# A nanobody interface on a tRNA-binding protein

The target is a tRNA-binding protein from Alphaproteobacteria: MPDFFDIELRVGEIVKAETFAEAKKPAYKLWINFGAALGIKTSSAQITSLYTTQMLIGKLVIAVTNLEPKQVGPFISEVLLLGVDGKNDGDIILIAPDDKADIGNRVH

The starting nanobody, numbered sequentially along its chain: EVQLVESGGGLVQTGDSLRLSCAASGSTFPIDMMAWFRQAPGKQRELVARVRLSGSTYYADFAKVRFTISRDTAKQTVYLQMSSLRPEDTAVYYCAVRVSDTIYWGQGTQVTVSS

This is the structural model for those sequences.
Amino acid sequence: MPDFFDIELRVGEIVKAETFAEAKKPAYKLWINFGAALGIKTSSAQITSLYTTQMLIGKLVIAVTNLEPKQVGPFISEVLLLGVDGKNDGDIILIAPDDKADIGNRVH
Amino acid sequence: EVQLVESGGGLVQTGDSLRLSCAASGSTFPIDMMAWFRQAPGKQRELVARVRLSGSTYYADFAKVRFTISRDTAKQTVYLQMSSLRPEDTAVYYCAVRVSDTIYWGQGTQVTVSS
């Protein structure tokens, strides 16, 4: 079968966001709730042009949840958020479900 | 413009309970999330608990057992029931709400737990 079905995409909720001072490019450290089964996962995301850390709290996102963790400086990135380019260079617009979506649910 | 008014803080003894409340007004759009944060002197503001419009709740680890968040959507009010309070729970507690992509904050209410 195609490799796309091996990718696990789930609804998450950002519960904490911090500036990632150690990153080579502007980025945030994110803590993302995926529900009781998966718990909290971390991500390093280059989304600083359109989002402040406060804007991110409580925001629903879609993330790839079945990647090997990656060391990014002193931080481990466990999931990859989905986004699209925005109007200006460096803009990333996060992909999100409607607010009614259940946290932890899989995209299909 | 969304406005938030917290109440219910105060000085209590170790082991006591308190109920915080926060009433939101002025929103023309549904409030996606209502939450409580706290900030002790010299520390970063940290999430205590949040409740979404769906009713889904999330708690920080320190709050999972002793605190309960709830909301009354008709009154646009969020509550935090705090039980078995400890001196380390001493902080200013802030109400926060998310409307679209904006977080609105209350002025904070002081909770002080003496030994």

Nothing here is measured: all structures are computed, and each outcome comes from comparing predicted interfaces.

## CDR2 and its neighbouring loops

Round 1 makes L53S+Y58W in the binder's CDR2. L53 grazes target D99, while Y58 rests on target V15, N33 and I40. The variant is expected to be a stronger binder and becomes the parent, the design on which further changes are made. S53 still grazes D99, W58 keeps the tyrosine's partners, and binder L47 now reaches V15. The broader indole may cover this largely nonpolar patch better, though either change could be responsible.

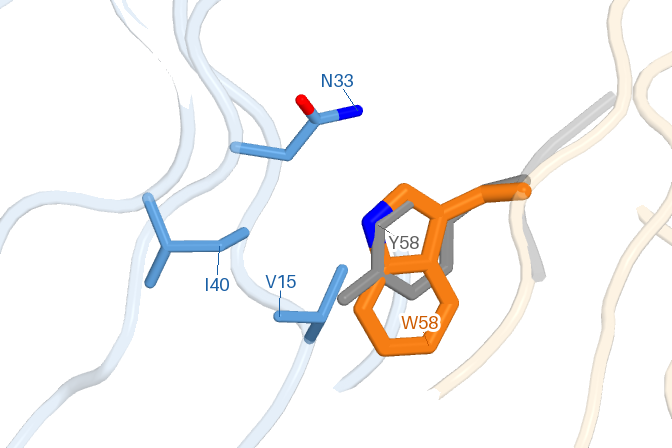
Y58W beside target V15, N33 and I40, with the old side chain gray, the new one orange and target residues blue, as in all close-ups. Only one of the repeated predictions is pictured each time, with dashes for its possible hydrogen bonds; the text follows the consensus of the predictions, so the two can differ.

Round 2 tries R52K+R98I+D101E. Binder R52 forms salt bridges with target E13 and D99, hydrogen-bonds to the G58 backbone and leans on L60. Binder R98 hydrogen-bonds to the backbone of target M55 and I57 and lies against G58 and K59, while D101 pairs with K59. The result is expected to be a much weaker binder, with no reliable pose. Two changes preserve charge, but lysine lacks arginine's spread of hydrogen-bond donors and isoleucine's side chain has none, which may explain the loss.

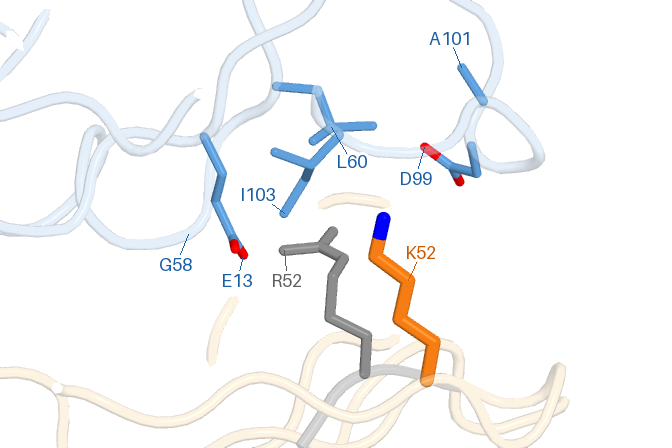
R52K near target E13, G58, L60, D99 and I103.

Round 3, D32Y+R98W, replaces an aspartate pressed against the like-charged target D99 and the arginine that holds the target backbone at M55 and I57. A much weaker binder is expected, and the complex cannot be placed with confidence. Tryptophan is probably too rigid to reproduce the arginine's hydrogen bonds, although the tyrosine may contribute.

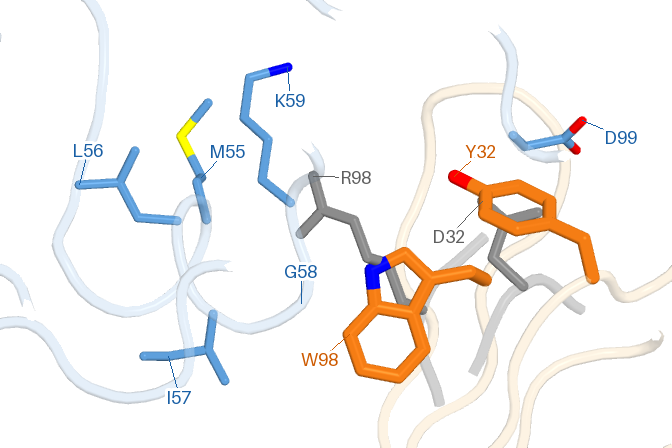
R98W and D32Y with target M55 through K59 and D99.

In round 4, R52K+S53D+I103M alters the arginine bridging target E13 and D99, the serine brushing D99, and a CDR3 isoleucine resting on target I57. This too is expected to bind much more weakly, and it yields no dependable pose. Besides losing the arginine, it puts another negative charge near D99, a plausible added cost.

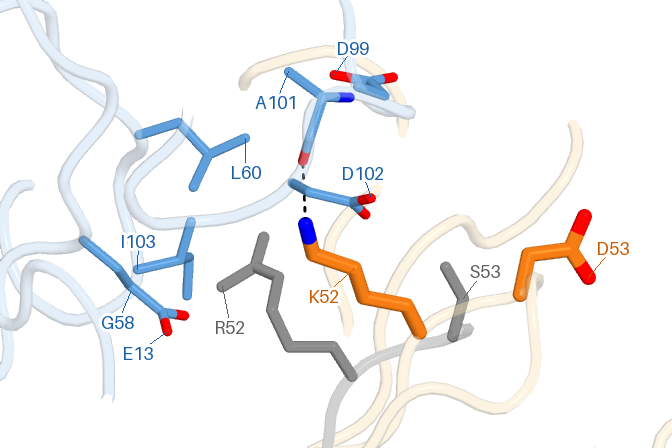
R52K and S53D near target E13, G58, L60 and D99.

## CDR1 and CDR3 around the target's I57–K59 stretch

Round 5 makes D32R+M33S in CDR1, where D32 abuts target D99 and M33 covers target G58. The expectation is a far weaker binder, without a trustworthy pose. On charge alone, arginine should suit D99. Its bulk may not fit, or serine may leave uncovered the flat surface that the target's glycine offers.

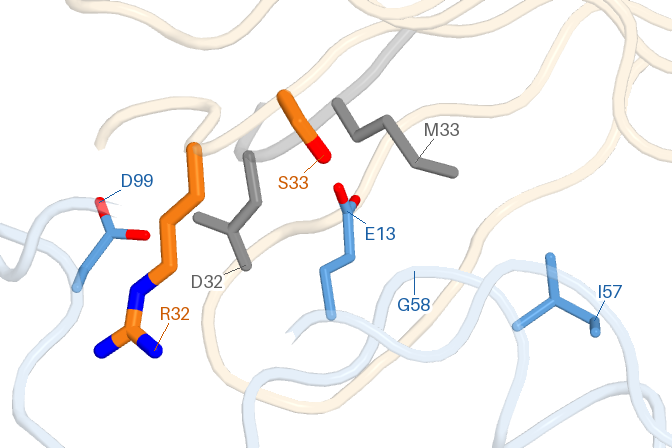
D32R and M33S with target E13, I57, G58 and D99.

Round 6 combines W58Y+R98K. W58 sits on target V15, N33 and I40, and R98 adds packing on target G58 and K59 to its backbone hydrogen bonds. The pair is expected to make a weaker binder. K98 still bonds to the M55 and I57 backbone but loses that packing, and Y58 misses N33. Both smaller side chains seem to cover less of the target, which may outweigh easing the like-charge encounter with K59.

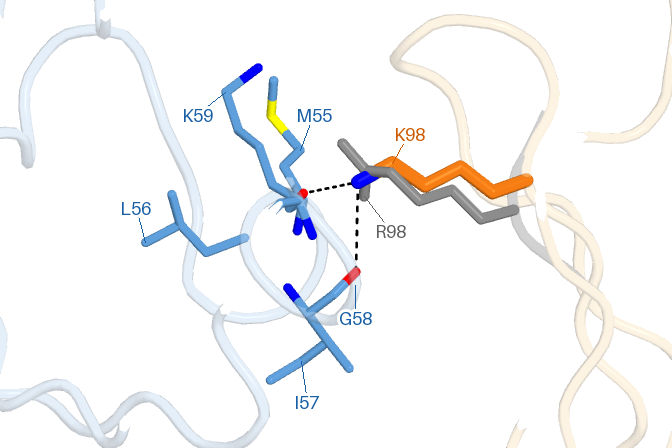
R98K beside target M55 through K59.

Round 7 introduces S54T+I103L. Binder S54 has no persistent partner, and binder I103 lies on target I57. Expected to be a stronger binder, this variant takes over as parent. T54 now packs against target K100, whereas L103 only skims target Q54 and I57. Threonine's extra methyl group meeting the lysine is the likelier source of the gain, but neither change is tested alone.

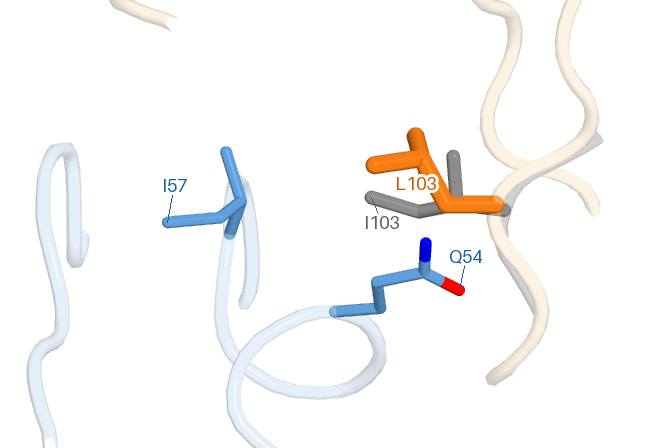
I103L next to target Q54 and I57.

Round 8, W58T+R98T, puts threonine in place of both the ring on target V15, N33 and I40 and the arginine along target M55 to K59. It is expected to be a much weaker binder, and no convincing pose emerges. Threonine is probably too short for either job.

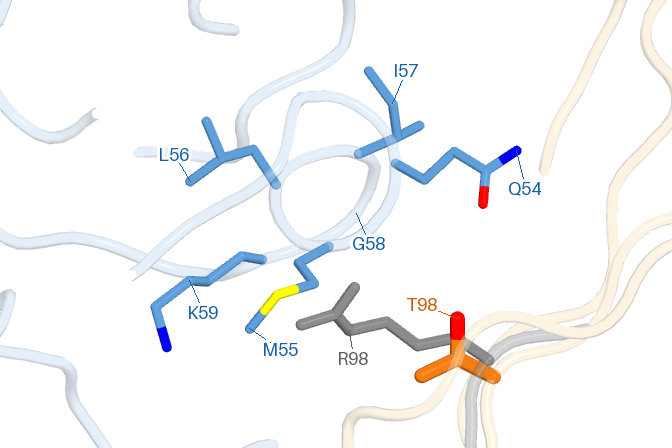
R98T, laid onto the earlier design's pose, with target Q54 through K59.

Round 9 reverses two charges with D32R+R98E. D32 lies near target D99 and R98 near target K59, each facing its own charge. A far weaker binder is expected, again with no settled pose. Glutamate cannot donate hydrogen bonds to backbone carbonyls, which suggests that those bonds matter more at position 98 than matching K59's charge. R32, shared with round 5, is also suspect.

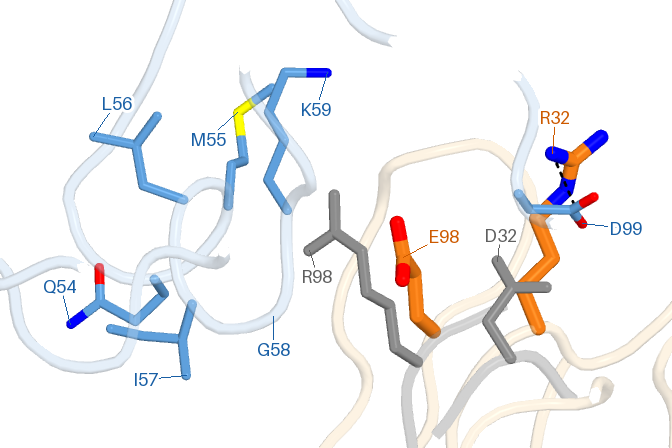
R98E and D32R with target Q54 through K59 and D99.

## The target's D99 loop and the strand surface

Round 10 makes D32S+S56D. D32 still presses on target D99, and binder S56 has no lasting contact. This combination is expected to be a stronger binder and is carried forward. S32 only brushes D99, and D56 grazes target I103. In addition, binder L103 settles on target I57 and binder W105 hydrogen-bonds to target Q54. Relief of the repulsion between aspartates is a reasonable explanation, though D56 may help.

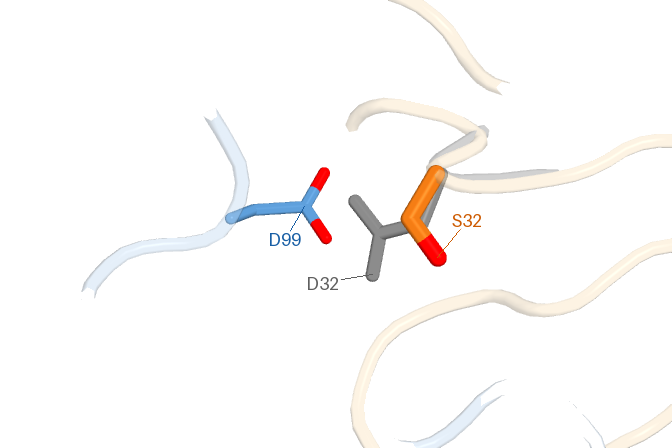
D32S beside target D99.

Round 11 tests R52W+W58I+L103H. In this parent, R52 engages target E13, G58 and L60, W58 lies on target N33 and I40, and L103 touches target I57. The variant is expected to bind far more weakly, and its placement is unreliable. Tryptophan cannot form the salt bridge to E13 and isoleucine covers less than an indole, so there are several possible causes.

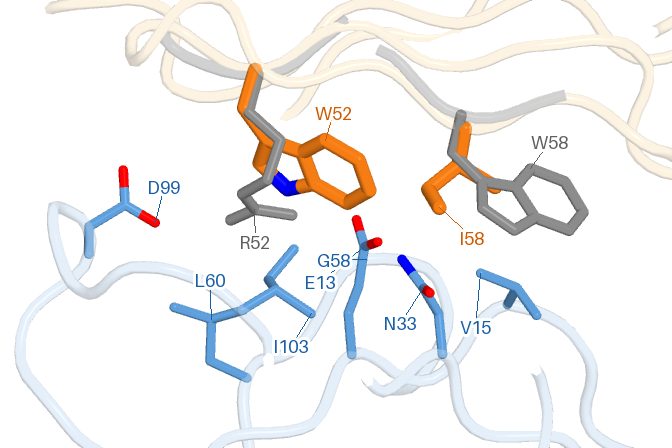
R52W and W58I, laid onto the earlier design's pose, near target E13, V15, N33, G58 and L60.

Round 12, W58M+L103Q, revisits the ring on target N33 and I40 and the leucine on target I57. The outcome is a design expected to be a much weaker binder. M58 reaches V15 and N33 but not I40, Q103 only skims target Q54 and I57, and binder W105 loses its bond to Q54. A flexible methionine may be a poor substitute for a broad ring, though the glutamine's share is unresolved here.

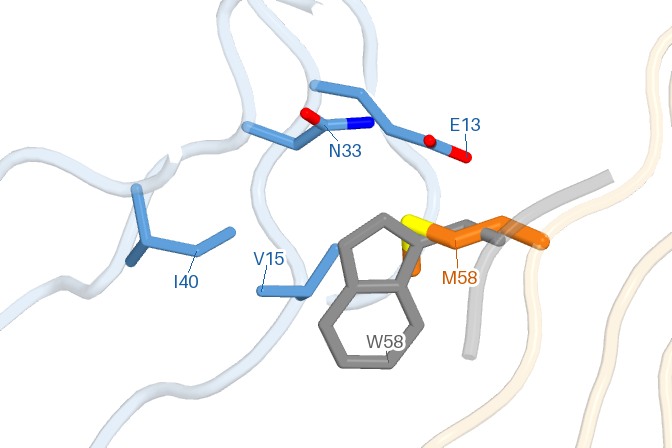
W58M with target E13, V15, N33 and I40.

Round 13 applies S32Y+T54S to the serine brushing target D99 and the threonine resting on target K100. A weaker binder is expected. Y32 packs on D99, but S54 lets go of K100. Binder L47 gains target I57 while L103 loses it, and W105's bond to target Q54 disappears. The lost K100 contact supports a role for the threonine's methyl group, and the tyrosine may also nudge the pose.

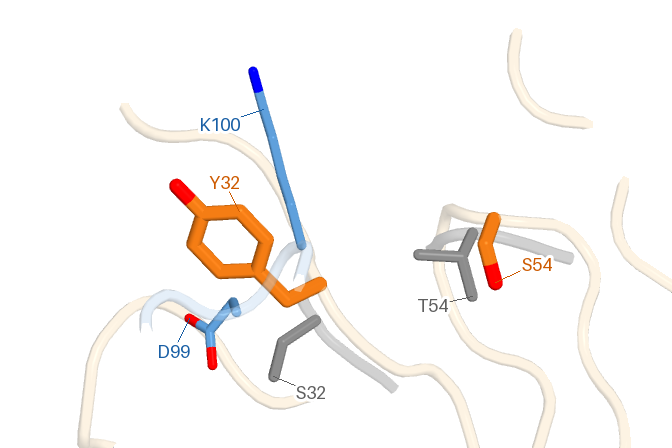
S32Y and T54S with target D99 and K100.

Round 14 makes M33P+D56G, where M33 covers target G58 and D56 lightly touches target I103. This is expected to be a far weaker binder. Yet P33 still packs on G58, binder S32 gains a hydrogen bond to target D99, and G56 gives up only a faint contact. The contacts do not explain so large a drop, though proline and glycine could each disturb their loops.

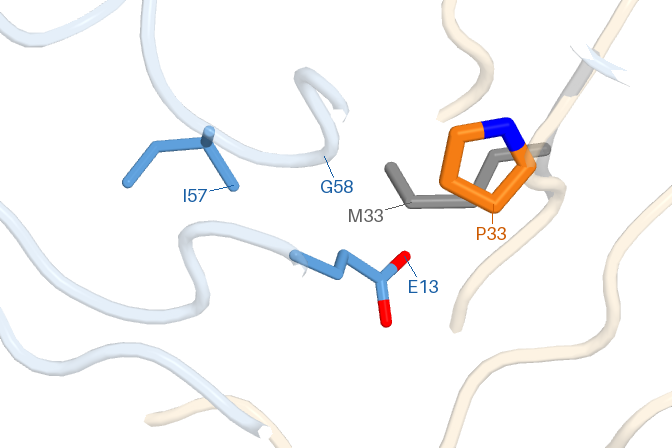
M33P near target E13, I57 and G58.

## The target's E13 and the Q54 helix

Round 15 pairs R52V+R98K, changing the arginine on target E13, G58 and L60 and the one along target M55 to K59. Much weaker binding is expected, and no pose is credible. Because K98 still allows a defined complex in round 6, on an earlier parent, suspicion falls mainly on valine, which is short and uncharged.

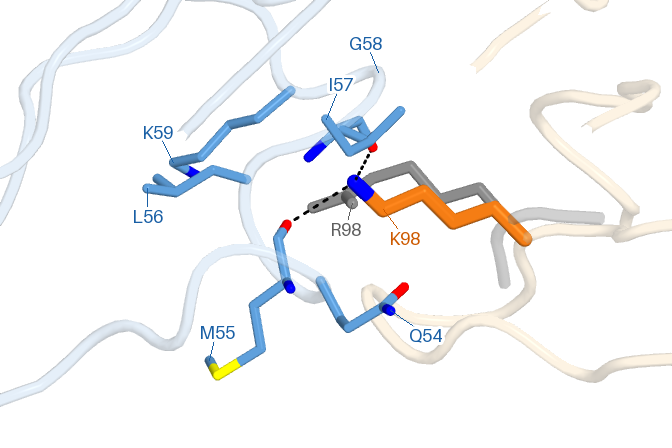
R98K with target Q54 through K59.

Round 16 is D56N+D101V+L103S. D56 grazes target I103, D101 now only brushes target M55 and K59, and L103 rests on target I57. The variant is expected to be a much weaker binder. N56 keeps its light contact, V101 has no steady partner, S103 merely grazes target Q54, and W105's bond to Q54 is lost. Removing the acid near K59 and shortening the side chain over I57 probably loosen CDR3's hold.

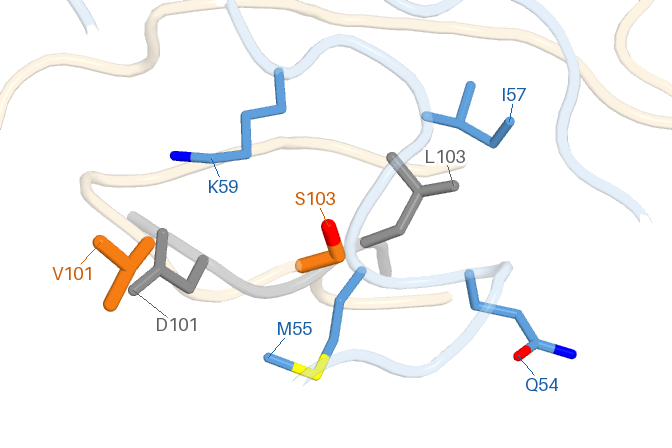
L103S and D101V with target Q54, M55, I57 and K59.

Round 17 tries S32Y+S53L, where S32 skims target D99 and S53 has no stable contact. The pair is expected to give a weaker binder. Y32 packs on target D99 and K100, while L53 finds no partner. Binder R52 abandons target E13, G58 and L60 for the backbone of target D99 and A101, and packs on target I103. The added bulk may divert this arginine from a more favorable site.

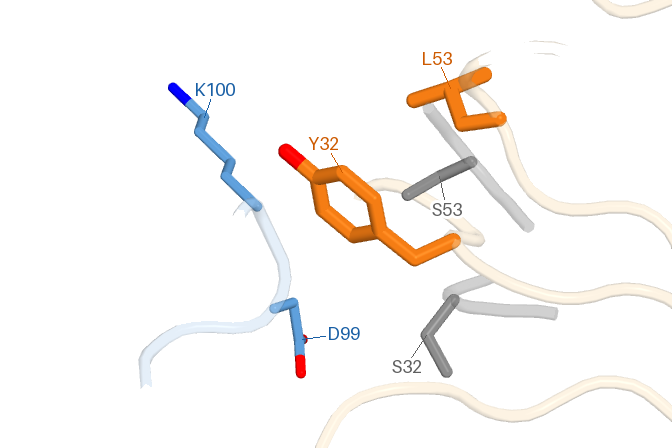
S32Y and S53L near target D99 and K100.

Round 18 brings T57I+V99I+L103Q. Binder T57 and V99 have no regular target contacts, and L103 packs on target I57. The design is expected to be a stronger binder and becomes the parent. Neither new isoleucine has a steady partner, but Q103 hydrogen-bonds to the backbone of target Q54 and I57. Binder L47 gains target I57, and W105 loses its bond to Q54. Glutamine's amide appears to suit this exposed backbone, but the same residue makes no such bonds in round 12. It may need W58 or indirect support from the isoleucines.

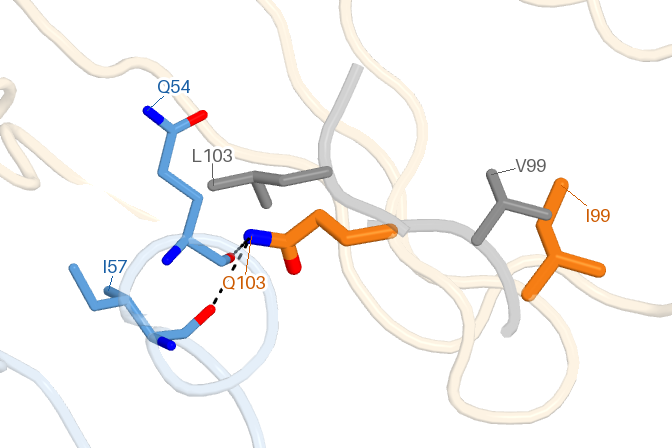
L103Q and V99I near target Q54 and I57.

Round 19 makes R50K+R98I. R50 packs on target E13 and forms a salt bridge with it, and R98 holds the target backbone at M55 and I57. A much weaker binder is expected, with the pose left uncertain. I98 also appears in round 2, and its missing hydrogen bonds could suffice, so whether lysine can serve at 50 remains open.

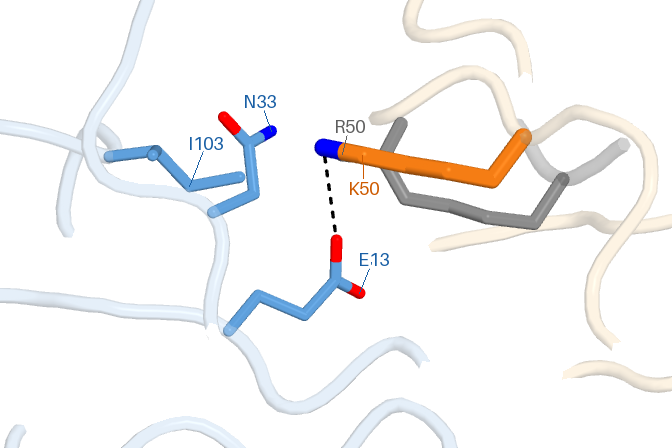
R50K with target E13, N33 and I103.

## The interface as a whole

The best design comes from round 18. It is expected to be a much stronger binder than the start, and its interface is predicted with confidence. It carries D32S+L53S+S54T+S56D+T57I+Y58W+V99I+I103Q.

Its sequence is: EVQLVESGGGLVQTGDSLRLSCAASGSTFPISMMAWFRQAPGKQRELVARVRSTGDIWYADFAKVRFTISRDTAKQTVYLQMSSLRPEDTAVYYCAVRISDTQYWGQGTQVTVSS

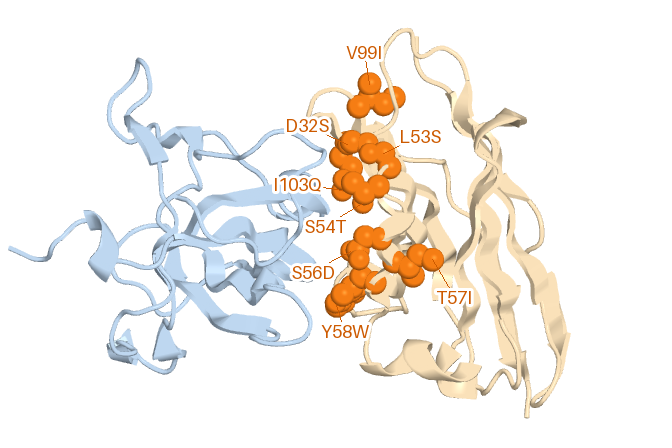
The whole final complex, with the target pale blue, the binder pale orange and side chains that differ from the start as orange spheres.

The predictions favor a binder that meets the target's E13 with arginines and supplies hydrogen-bond donors to the backbone from Q54 to G58. Binder R50 and R52 form the salt bridges, R52, R98 and Q103 make the backbone bonds, and D101 pairs with target K59. Every variant replacing R52 or R98 is expected to be weaker, though each also carries other changes.

Around these polar contacts, the predictions favor a broad ring at binder position 58, over target V15, along with methionine at 33 over target G58 and threonine at 54 against target K100. The framework contributes too: F37 and L47 pack on target I57, and R45 and W105 on target Q54. Near target D99, small neutral residues at binder positions 32 and 53 fare best.

The changes to avoid, as far as these combined variants show, are acid or bulk beside target D99, a nonaromatic residue at binder position 58, and short side chains at 33 or 103. Above all, the predictions argue against trading away R98's backbone hydrogen bonds just to fix its apparent charge mismatch with target K59.